# Side-chain replacements in an antibody Fv against an ABM domain-containing protein

The antibody covers a surface of the target, an ABM domain-containing protein, that spans a helix, an aromatic patch and a strand leading into a loop. The light chain (LC) lies against the helix and the patch, while CDR-H3 of the heavy chain (HC) pairs with the backbone of the strand. All structures and binding effects described here are computed, not measured.

Target sequence: MYTATFTFMPGEFDEAFYALDESIAQLTRAMPGYLGEESWTNASTGLVSNVYYWESMEALQALMKHPAHLDAKRQQARWLKGYQVVIAQVVSSYGDGGIEHPLAPRALANRGD

Starting Fv: VH: EVQLVESGAEVKKPGSSVKVSCKASGDTFSKYVISWVRQAPGQGLEWMGGIFVVRDMKNYAQKFQGRVTITADESTSTAYMELSSLRSEDTAVYYCARIELPEVVRGYKGLALDVWGQGTTVTVSS VL: QSALTQPASVSGSLGQSVTISCTGSSSDIGRHHSVSWYQQHPGKAPNLMIYDSNRASGVSNRFSGSKSGNTASLTISGLQAEDEADYYCSSIRINFYIVFGGGTKLTVL

This is the structural model for those sequences.
């Protein structure tokens, strides 16, 4: 399993941004190997961090190479004041089920603390 | 108990501007996202734009881009919406409403317009 | 111009249940999980009833909200005369862009 973390500072958004964001959301939901996502906003700084979960690197790369995603990446400076992407391999995933999480159904080893 | 109090009703001529105020009674105004929502007679709710006060982060609906200006004054706990180049179709009730942001928000969960102003009637007629 | 689709009207008899649907895009309902419901009586400002699956303070437990896929639902059980009003769904896009449904008039028979 892999994560892609996209952290960014929003700039000025327009209808083209919202249309492209919808297109990517529809594409991603339909892709084999997409496991889900979560989003966090720090109200003090305005930073947004989106974490995407993927079954395999091959599945993630299929999104990254898709023309719609490449178009979004090409236009990011139009809408964002800055961003950082981190892609990481998941070494372990576990929880007690006490929170909603995209990987909760895939928790394997530990239950509780 | 938080209240949002809007300025009084206005009658305007086409081509003029209107500026509506929205005064908050609470101590946490800096944490507010103040949204402006209008409702023409017999119509639904239409979002115009908003401001996240502490960050001065603004967002506008494209329909109003270039005609609407939203500002806030933390020292008076007051937000403002100014709509220029008024037309007869701008006749509506104009609401302010707030979202109070926690320090960290997960996927916008728990966020809603939980406090609304009483509404400001703006009539645009010749 | 609503990005969220609601039925124009629904009706139900006193004591029965009704459900109002709200269908939107992946980025409005399915992806961001921020759907709220507002009740508006004639001549009054809207009131928050439901945010996600939670009731706003002071709202009767007869009101409940749910979501499946790209459709959110407001269910009102044990219908009362005062439930007759307009109901709006709403979602929050990134950077606090607010989207409203077109509204649903509830008639209590």
């Amino acid at each position: 399993m892999y994560t892609a973390t996209f952290t960014f500072m929003p700039g000025e958004f327009d209808e083209a941004f919202y249309a492209l964001d919808e297109s990517i959301a529809q594409l991603t939901r339909a892709m084999p190997g997409y496991l889900g996502e979560e989003s966090w906003t720090n109200a003090s700084t305005g930073l947004v961090s989106n974490v995407y979960y993927w079954e395999s690197m091959e599945a993630l790369q299929a999104l990254m190479k898709h023309p719609a995603h490449l178009d979004a990446k090409r236009q990011q400076a139009r809408w964002l004041k800055g961003y950082q992407v981190v892609i990481a391999q998941v070494v372990s995933s576990y929880g007690d089920g006490g929170i909603e999480h995209p990987l909760a159904p895939r928790a394997l080893a530990n239950r509780g603390d | 108990e938080v209240q949002l109090v809007e300025s009084g009703a206005e009658v305007k001529k086409p081509g003029s501007s209107v500026k509506v105020s929205c005064k908050a009674s609470g101590d946490t105004f800096s944490k507010y996202v103040i949204s402006w929502v209008r409702q023409a007679p017999g119509q639904g709710l239409e979002w115009m734009g908003g401001i996240f006060v502490v960050r001065d982060m603004k967002n506008y609906a494209q329909k109003f881009q270039g005609r609407v200006t939203i500002t806030a004054d933390e020292s008076t706990s007051t937000a403002y919406m100014e709509l220029s180049s008024l037309r007869s179709e701008d006749t509506a009730v104009y609401y302010c409403a707030r979202i109070e942001l926690p320090e960290v928000v997960r996927g916008y969960k728990g966020l809603a317009l939980d406090v609304w102003g009483q509404g400001t009637t703006v009539t645009v007629s010749s | 111009q609503s990005a969220l689709t609601q039925p124009a009207s629904v009706s139900g008899s006193l004591g029965q249940s009704v459900t109002i649907s709200c269908t939107g895009s992946s980025s409005d309902i399915g992806r961001h999980h921020s759907v709220s419901w507002y009740q508006q009586h004639p001549g009054k400002a809207p009131n928050l009833m439901i945010y996600d699956s939670n009731r706003a303070s002071g709202v009767s437990n007869r009101f409940s909200g749910s979501k499946s896929g790209n459709t959110a639902s407001l269910t009102i059980s044990g219908l009362q005369a005062e439930d007759e009003a307009d109901y709006y769904c709403s979602s929050i896009r990134i950077n606090f862009y607010i989207v409203f449904g077109g509204g649903t008039k509830l008639t209590v028979l």

Numbering is sequential along each chain rather than by an antibody scheme. Binder residues carry HC or LC, and unlabelled residues belong to the target. Each step is compared with the template, the best design up to that point.

## Step 1: LC S26R

The replacement LC S26R, in CDR-L1, leaves predicted binding about the same. LC Ser26 hydrogen-bonds to Arg29 and, through its backbone, to Glu22. The arginine instead bonds to the Ala25 backbone and rests against Ala25 and Arg29, while LC Tyr97 loses its bond to Glu15. Repulsion from the like-charged Arg29 may cancel the benefit of the added packing. The starting design remains the template.

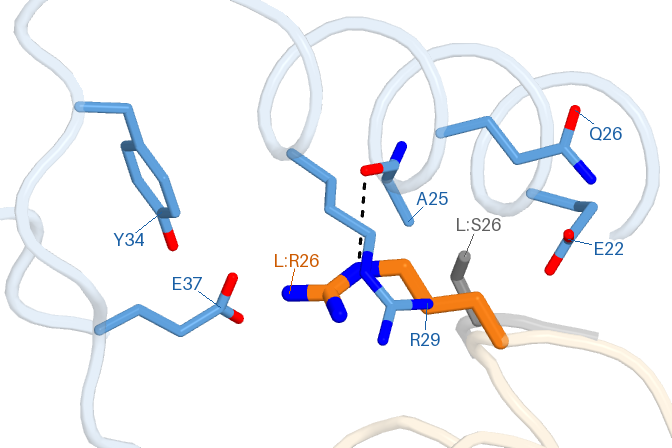
LC S26R near Glu22, Ala25 and Arg29, with the old side chain in gray, the new one in orange and target residues in blue. Throughout, dashed lines are the polar contacts of just the one model drawn; the text counts only contacts that most of the models share.

## Step 2: HC N59Q

With HC N59Q, in CDR-H2, the Fv is far less likely to bind, by the model. HC Asn59 hydrogen-bonds to Tyr18 on the helix. Glutamine carries the same amide one carbon farther out, which may spoil that geometry, but the variant cannot be placed reliably, so the cause is uncertain. The asparagine stays.

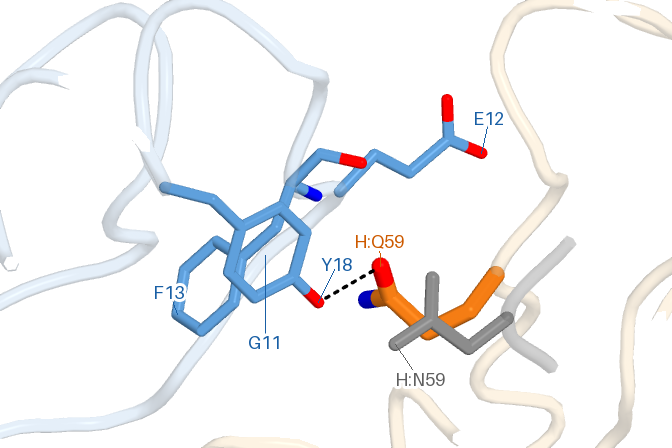
HC N59Q, with target residues Gly11, Phe13 and Tyr18.

## Step 3: HC M57Q

HC M57Q, also in CDR-H2, is predicted to weaken binding greatly. HC Met57 has no consistent contact with the target, and the glutamine variant yields no dependable bound structure. The contacts do not explain the loss, and the template keeps methionine.

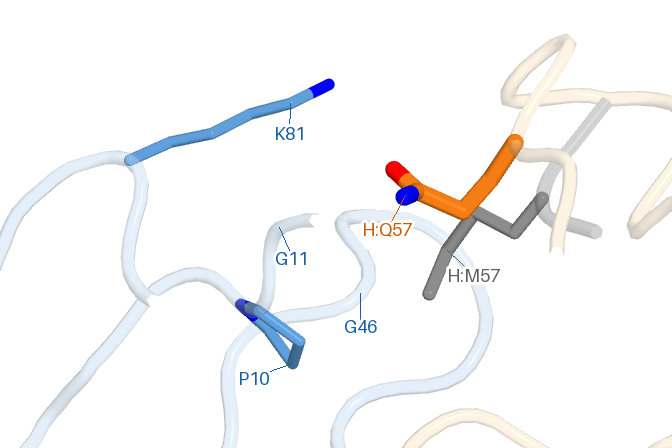
HC M57Q, with target residues Pro10, Gly11, Gly46 and Lys81.

## Step 4: LC S26Y

The modelled interaction gets stronger with LC S26Y. The serine's hydrogen bonds to Glu22 and Arg29 give way to a ring lying against Ala25 and Arg29. Tyrosine covers the same part of the helix as the arginine of step 1, and probably does better because it brings no positive charge close to Arg29. This design becomes the template.

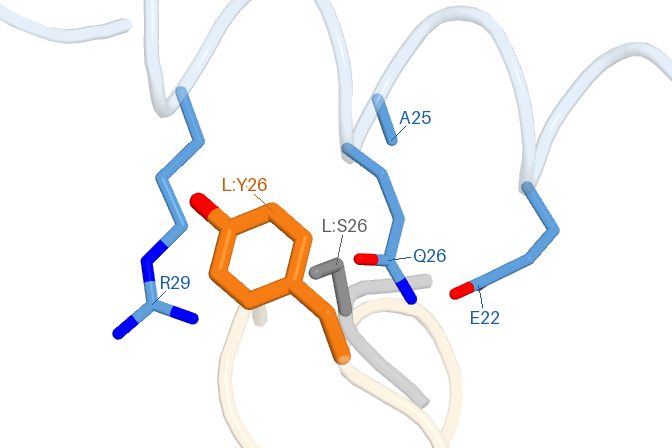
LC S26Y beside Glu22, Ala25, Gln26 and Arg29 of the target helix.

## Step 5: HC R55T

After HC R55T, in CDR-H2, the Fv is about as likely to bind, by the model. HC Arg55 leans on Thr45 and hydrogen-bonds to its backbone, whereas the shorter threonine only grazes Thr45, Gly46 and Lys81. HC Met57 gains contact with Gly11 and Lys81, which may compensate. The replacement is not carried forward.

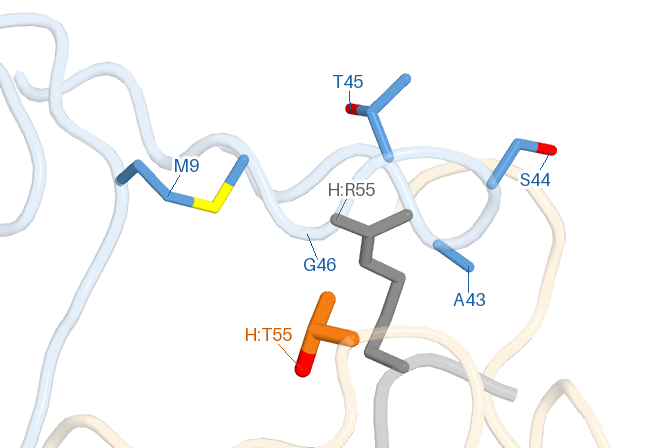
HC R55T by the target loop from Ala43 to Gly46.

## Step 6: HC R106P

HC R106P, in CDR-H3, is predicted to weaken binding. HC Arg106 forms a salt bridge with Glu38, lies against Trp40 and hydrogen-bonds to the Glu100 backbone. Proline keeps only the Trp40 contact. Elsewhere, HC Val105 gains packing with Thr41 and LC Ser25 loses its bond to Glu22. The missing polar contacts are a likely cause, and proline may also constrain a loop that pairs with the target strand. The template stands.

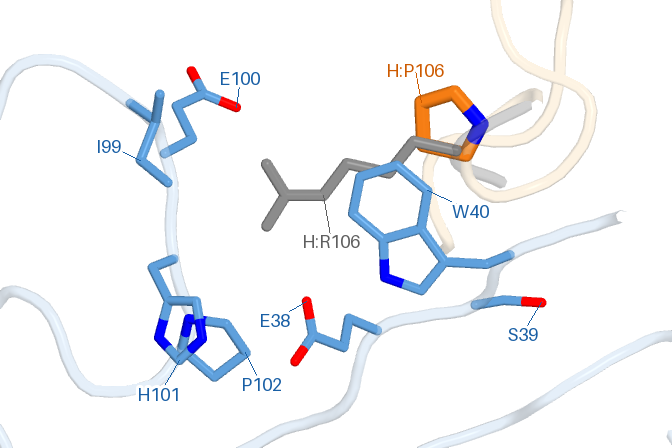
HC R106P, with target residues Glu38, Trp40 and Glu100.

## Step 7: HC G107T and LC D28F

Combining HC G107T in CDR-H3 with LC D28F in CDR-L1 makes the modelled interaction much weaker. HC Thr107 keeps the glycine's backbone pairing with Ser39, packs against that residue, and adds hydrogen bonds to Ser39, Thr41 and the Trp40 backbone. LC Asp28 has no stable target contact, and phenylalanine merely brushes Glu22.

LC Arg93 gains a salt bridge with Asp21, but LC Ser27 loses its backbone bond to Glu22 and LC Ile94 its packing with Tyr18. The bulky ring may distort CDR-L1, although the pair does not isolate it. Neither replacement is kept.

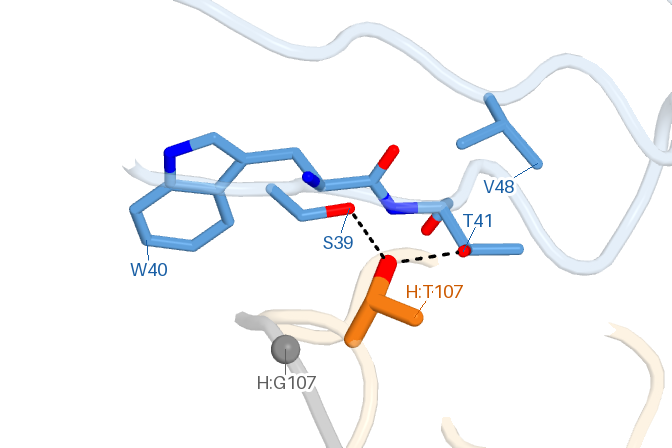
HC G107T, with target residues Ser39, Trp40, Thr41 and Val48.

## Step 8: HC G107T and LC I29M

Pairing HC G107T with LC I29M leaves the Fv less likely to bind, by the model. The threonine again adds hydrogen bonds to Ser39 and Thr41. Neither isoleucine nor methionine at LC position 29 steadily engages the target, yet LC Ile94 again loses its packing with Tyr18. The isoleucine may support the LC loops from within, but the direct contacts do not settle which replacement is responsible. The template is unchanged.

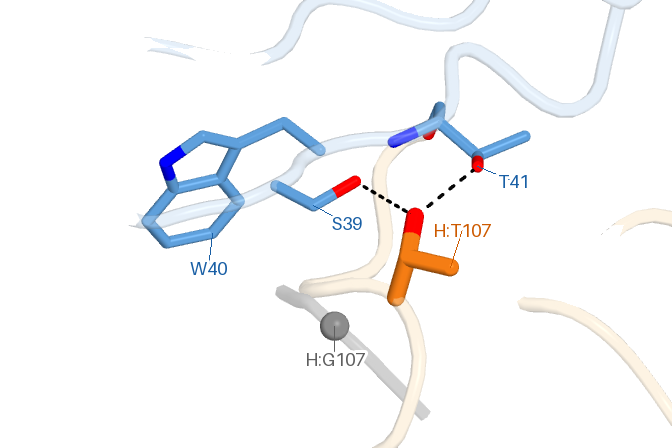
HC G107T along the target strand at Ser39, Trp40 and Thr41.

## Step 9: HC R106Y and LC R31F

Together, HC R106Y and LC R31F are predicted to weaken binding sharply. HC Tyr106 rests on Glu38 and Trp40 but lacks the arginine's salt bridge and its bond to Glu100. In CDR-L1, LC Arg31 bridges to Asp21 and Glu37, whereas phenylalanine hardly reaches Glu37. Neutral rings appear to be poor substitutes for positive charge opposite these acidic residues, though each one's share is unknown. Both arginines stay.

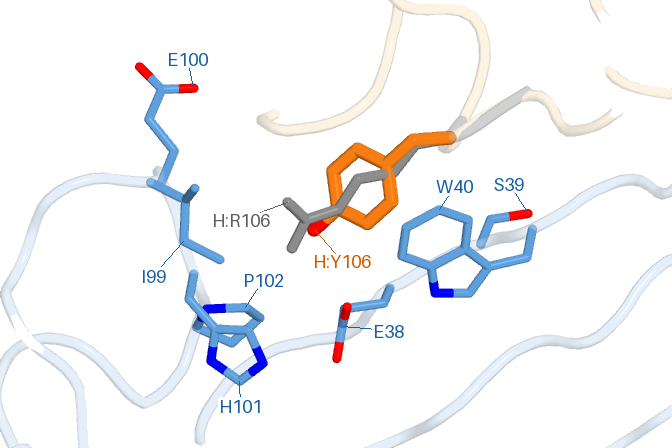
HC R106Y near Glu38, Trp40 and Glu100 of the target.

## Step 10: LC Y26V and LC I94L

The modelled interaction holds roughly steady with LC Y26V and LC I94L. LC Val26 retains the tyrosine's contacts with Ala25 and Arg29, adding Gln26 and a backbone bond to Glu22. In CDR-L3, LC Leu94 still sits against Phe8, Phe13 and Phe17 and keeps the backbone bond to Tyr18, but trades packing with Tyr18 for Val48. Both sites seem to tolerate another hydrophobic side chain, unless opposing effects cancel. The pair is not adopted.

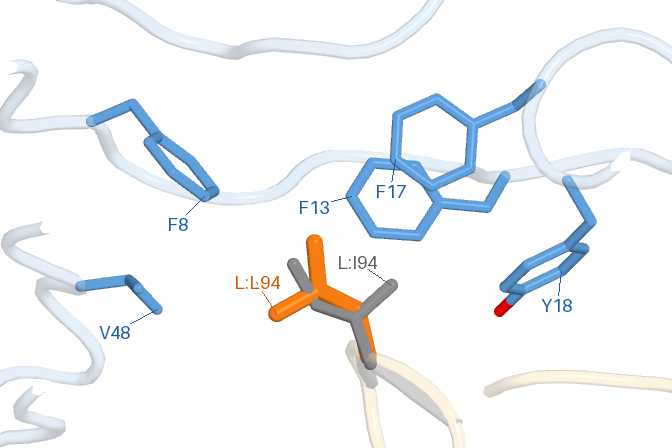
LC I94L among target residues Phe8, Phe13, Phe17, Tyr18 and Val48.

## Step 11: LC S27R and LC Y97I

With LC S27R and LC Y97I, the Fv is much less likely to bind, by the model. LC Arg27 reaches Tyr18 and forms a salt bridge with Asp21, but of the serine's contacts with Glu22 it keeps only the backbone bond. In CDR-L3, LC Ile97 touches Tyr18 as the tyrosine does. However, Tyr18 loses its hydrogen bond with HC Asn59 and its packing with LC Ile94. Disruption around Tyr18 and Glu22 plausibly outweighs the new salt bridge, and the template is retained.

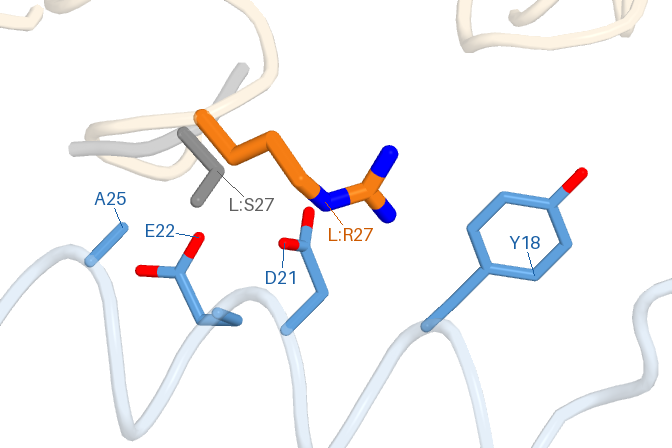
LC S27R, with target residues Tyr18, Asp21, Glu22 and Ala25.

## Step 12: HC V105Y and LC I94L

HC V105Y with LC I94L is predicted to strengthen binding. HC Tyr105 preserves the valine's backbone pairing with Thr41 and adds side-chain packing against Thr41 and Ala43. LC Leu94 keeps Phe13, Phe17 and its backbone bond to Tyr18, but lacks the isoleucine's packing with Phe8 and Tyr18. The wider coverage by the tyrosine is the likelier source of the gain, although it is not tested alone. Both replacements enter the template.

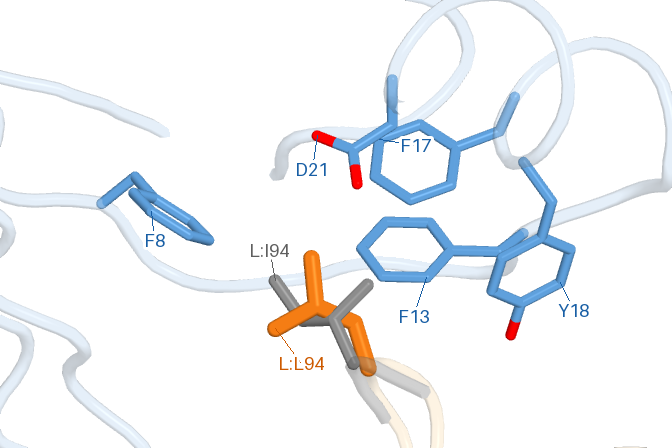
LC I94L at the target's aromatic patch of Phe8, Phe13, Phe17 and Tyr18.

## Step 13: HC M57R and LC S27T

HC M57R and LC S27T together make little difference to predicted binding. HC Arg57 meets Pro10, where the methionine has no steady contact. LC Thr27 keeps the serine's hydrogen bonds to Glu22 and, with its extra methyl group, packs against Asp21 and Glu22. These gains may be offset as LC Arg31 loses Ala25 and its Glu37 salt bridge, and HC Arg55 loses Gly46. The template stays as it is.

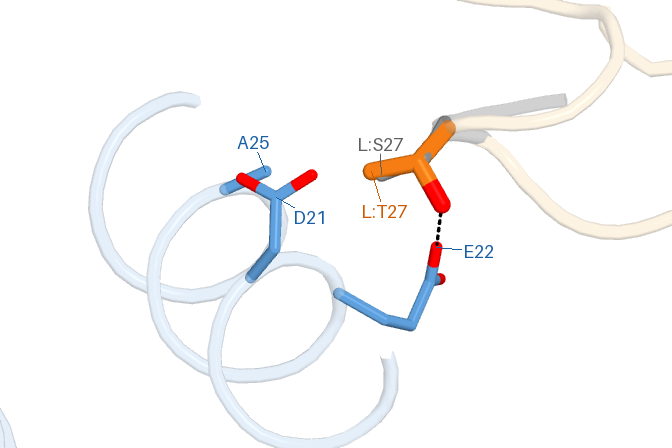
LC S27T beside target residues Asp21, Glu22 and Ala25.

## Step 14: HC G107T and LC S27T

With HC G107T and LC S27T, the modelled interaction gets stronger. HC Thr107 supplements the glycine's backbone pairing with hydrogen bonds along Ser39 to Thr41, and LC Thr27 again adds packing with Asp21 and Glu22. LC Ser25 and the LC Tyr26 backbone also gain bonds to Glu22. The losses include the salt bridge from HC Arg106 to Glu38 and the packing of HC Val104 with Trp40.

Each threonine extends existing contacts, but neither can be credited alone. The result suggests that the LC partners of HC G107T account for the losses in steps 7 and 8, though the template also differs. Both threonines are carried forward.

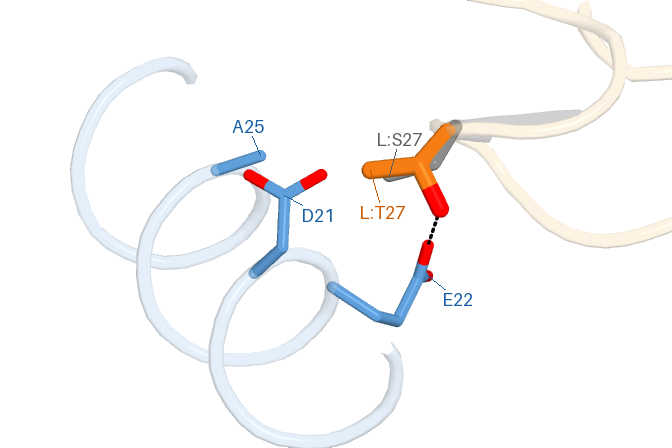
LC S27T facing the target helix at Asp21, Glu22 and Ala25.

## Step 15: HC Y105V and LC Y26S

HC Y105V and LC Y26S, which restore the starting residues, are predicted to weaken binding greatly. HC Val105 holds Thr41 but no longer covers Ala43. LC Ser26 still touches Arg29 and hydrogen-bonds to it, but gives up Ala25 and Gln26. LC Arg31 regains its Glu37 salt bridge. In line with step 4, broad packing seems to matter more than the recovered polar contacts, and the template keeps both tyrosines.

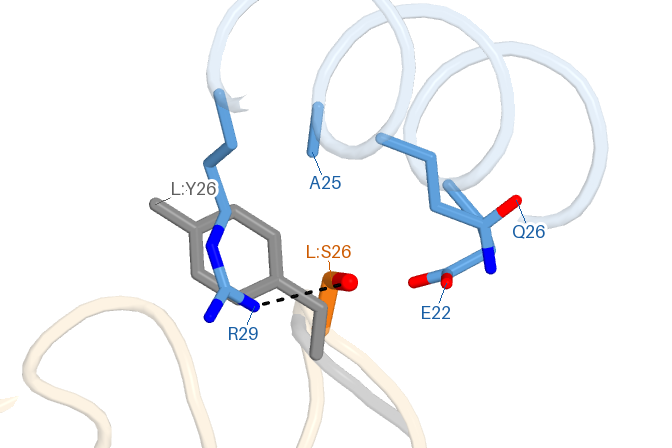
LC Y26S, with target residues Glu22, Ala25, Gln26 and Arg29.

## Step 16: HC V104D

HC V104D, in CDR-H3, makes the Fv less likely to bind, by the model. HC Val104 only skims Trp40, Thr41 and Asn42. Aspartate gains a hydrogen bond to Asn42, while LC Tyr26 loses contact with Gln26. The new bond may not repay the cost of taking a carboxylate partly out of water near an already acidic surface. The valine stays.

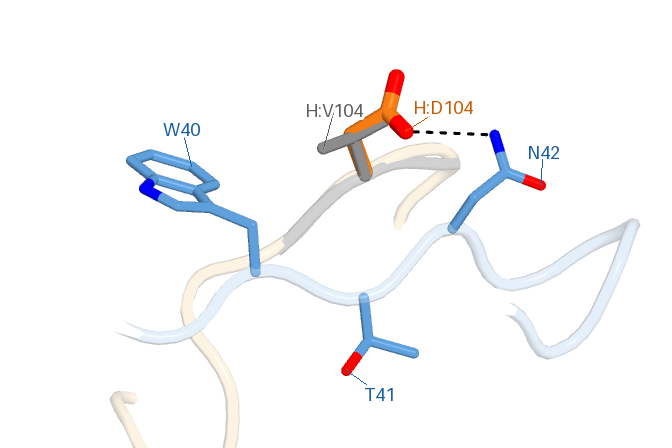
HC V104D near target residues Trp40, Thr41 and Asn42.

## The resulting design

The best design is the template from step 14, carrying HC V105Y, HC G107T, LC S26Y, LC S27T and LC I94L. By the model, it is far more likely to bind than the starting Fv, and its interface is predicted with confidence.

Final Fv: VH: EVQLVESGAEVKKPGSSVKVSCKASGDTFSKYVISWVRQAPGQGLEWMGGIFVVRDMKNYAQKFQGRVTITADESTSTAYMELSSLRSEDTAVYYCARIELPEVYRTYKGLALDVWGQGTTVTVSS VL: QSALTQPASVSGSLGQSVTISCTGSYTDIGRHHSVSWYQQHPGKAPNLMIYDSNRASGVSNRFSGSKSGNTASLTISGLQAEDEADYYCSSIRLNFYIVFGGGTKLTVL

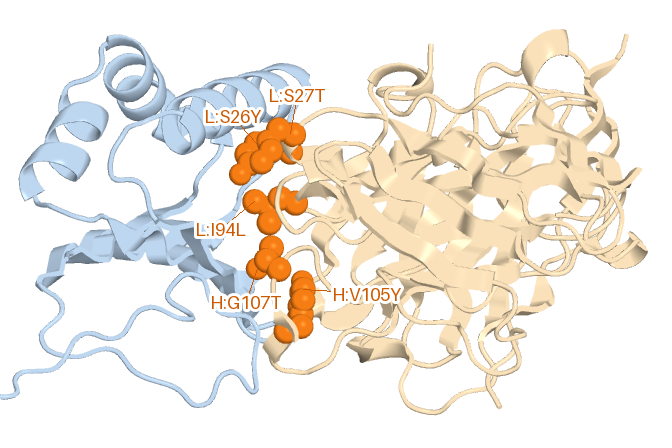
The whole final complex, with the target in pale blue, the binder in pale orange and side chains that differ from the start as orange spheres.

## What this target wants from a binder

Along the target strand, the predictions favor backbone pairing from HC positions 103, 105 and 107 to Ala43, Thr41 and Ser39. The best design reinforces this with an aromatic ring at HC 105 and a small hydroxyl side chain at HC 107, each introduced as part of a pair. Arginines at HC 106 and LC 31 suit the nearby acidic surface.

On the helix, the predictions favor an uncharged side chain at LC 26 that covers Ala25 and Arg29, and a small hydroxyl residue at LC 27 that bonds to Glu22. Leucine or isoleucine at LC 94 fits the phenylalanine patch, while HC Asn59, LC Arg93 and LC Tyr97 surround Tyr18.

The predictions disfavor glutamine at HC 57 or HC 59, proline at HC 106 and aspartate at HC 104. Paired replacements also caution against exchanging HC Arg106 and LC Arg31 for aromatic residues, combining LC Arg27 with LC Ile97, and altering LC Asp28 or LC Ile29, which may shape their loop without steadily touching the target.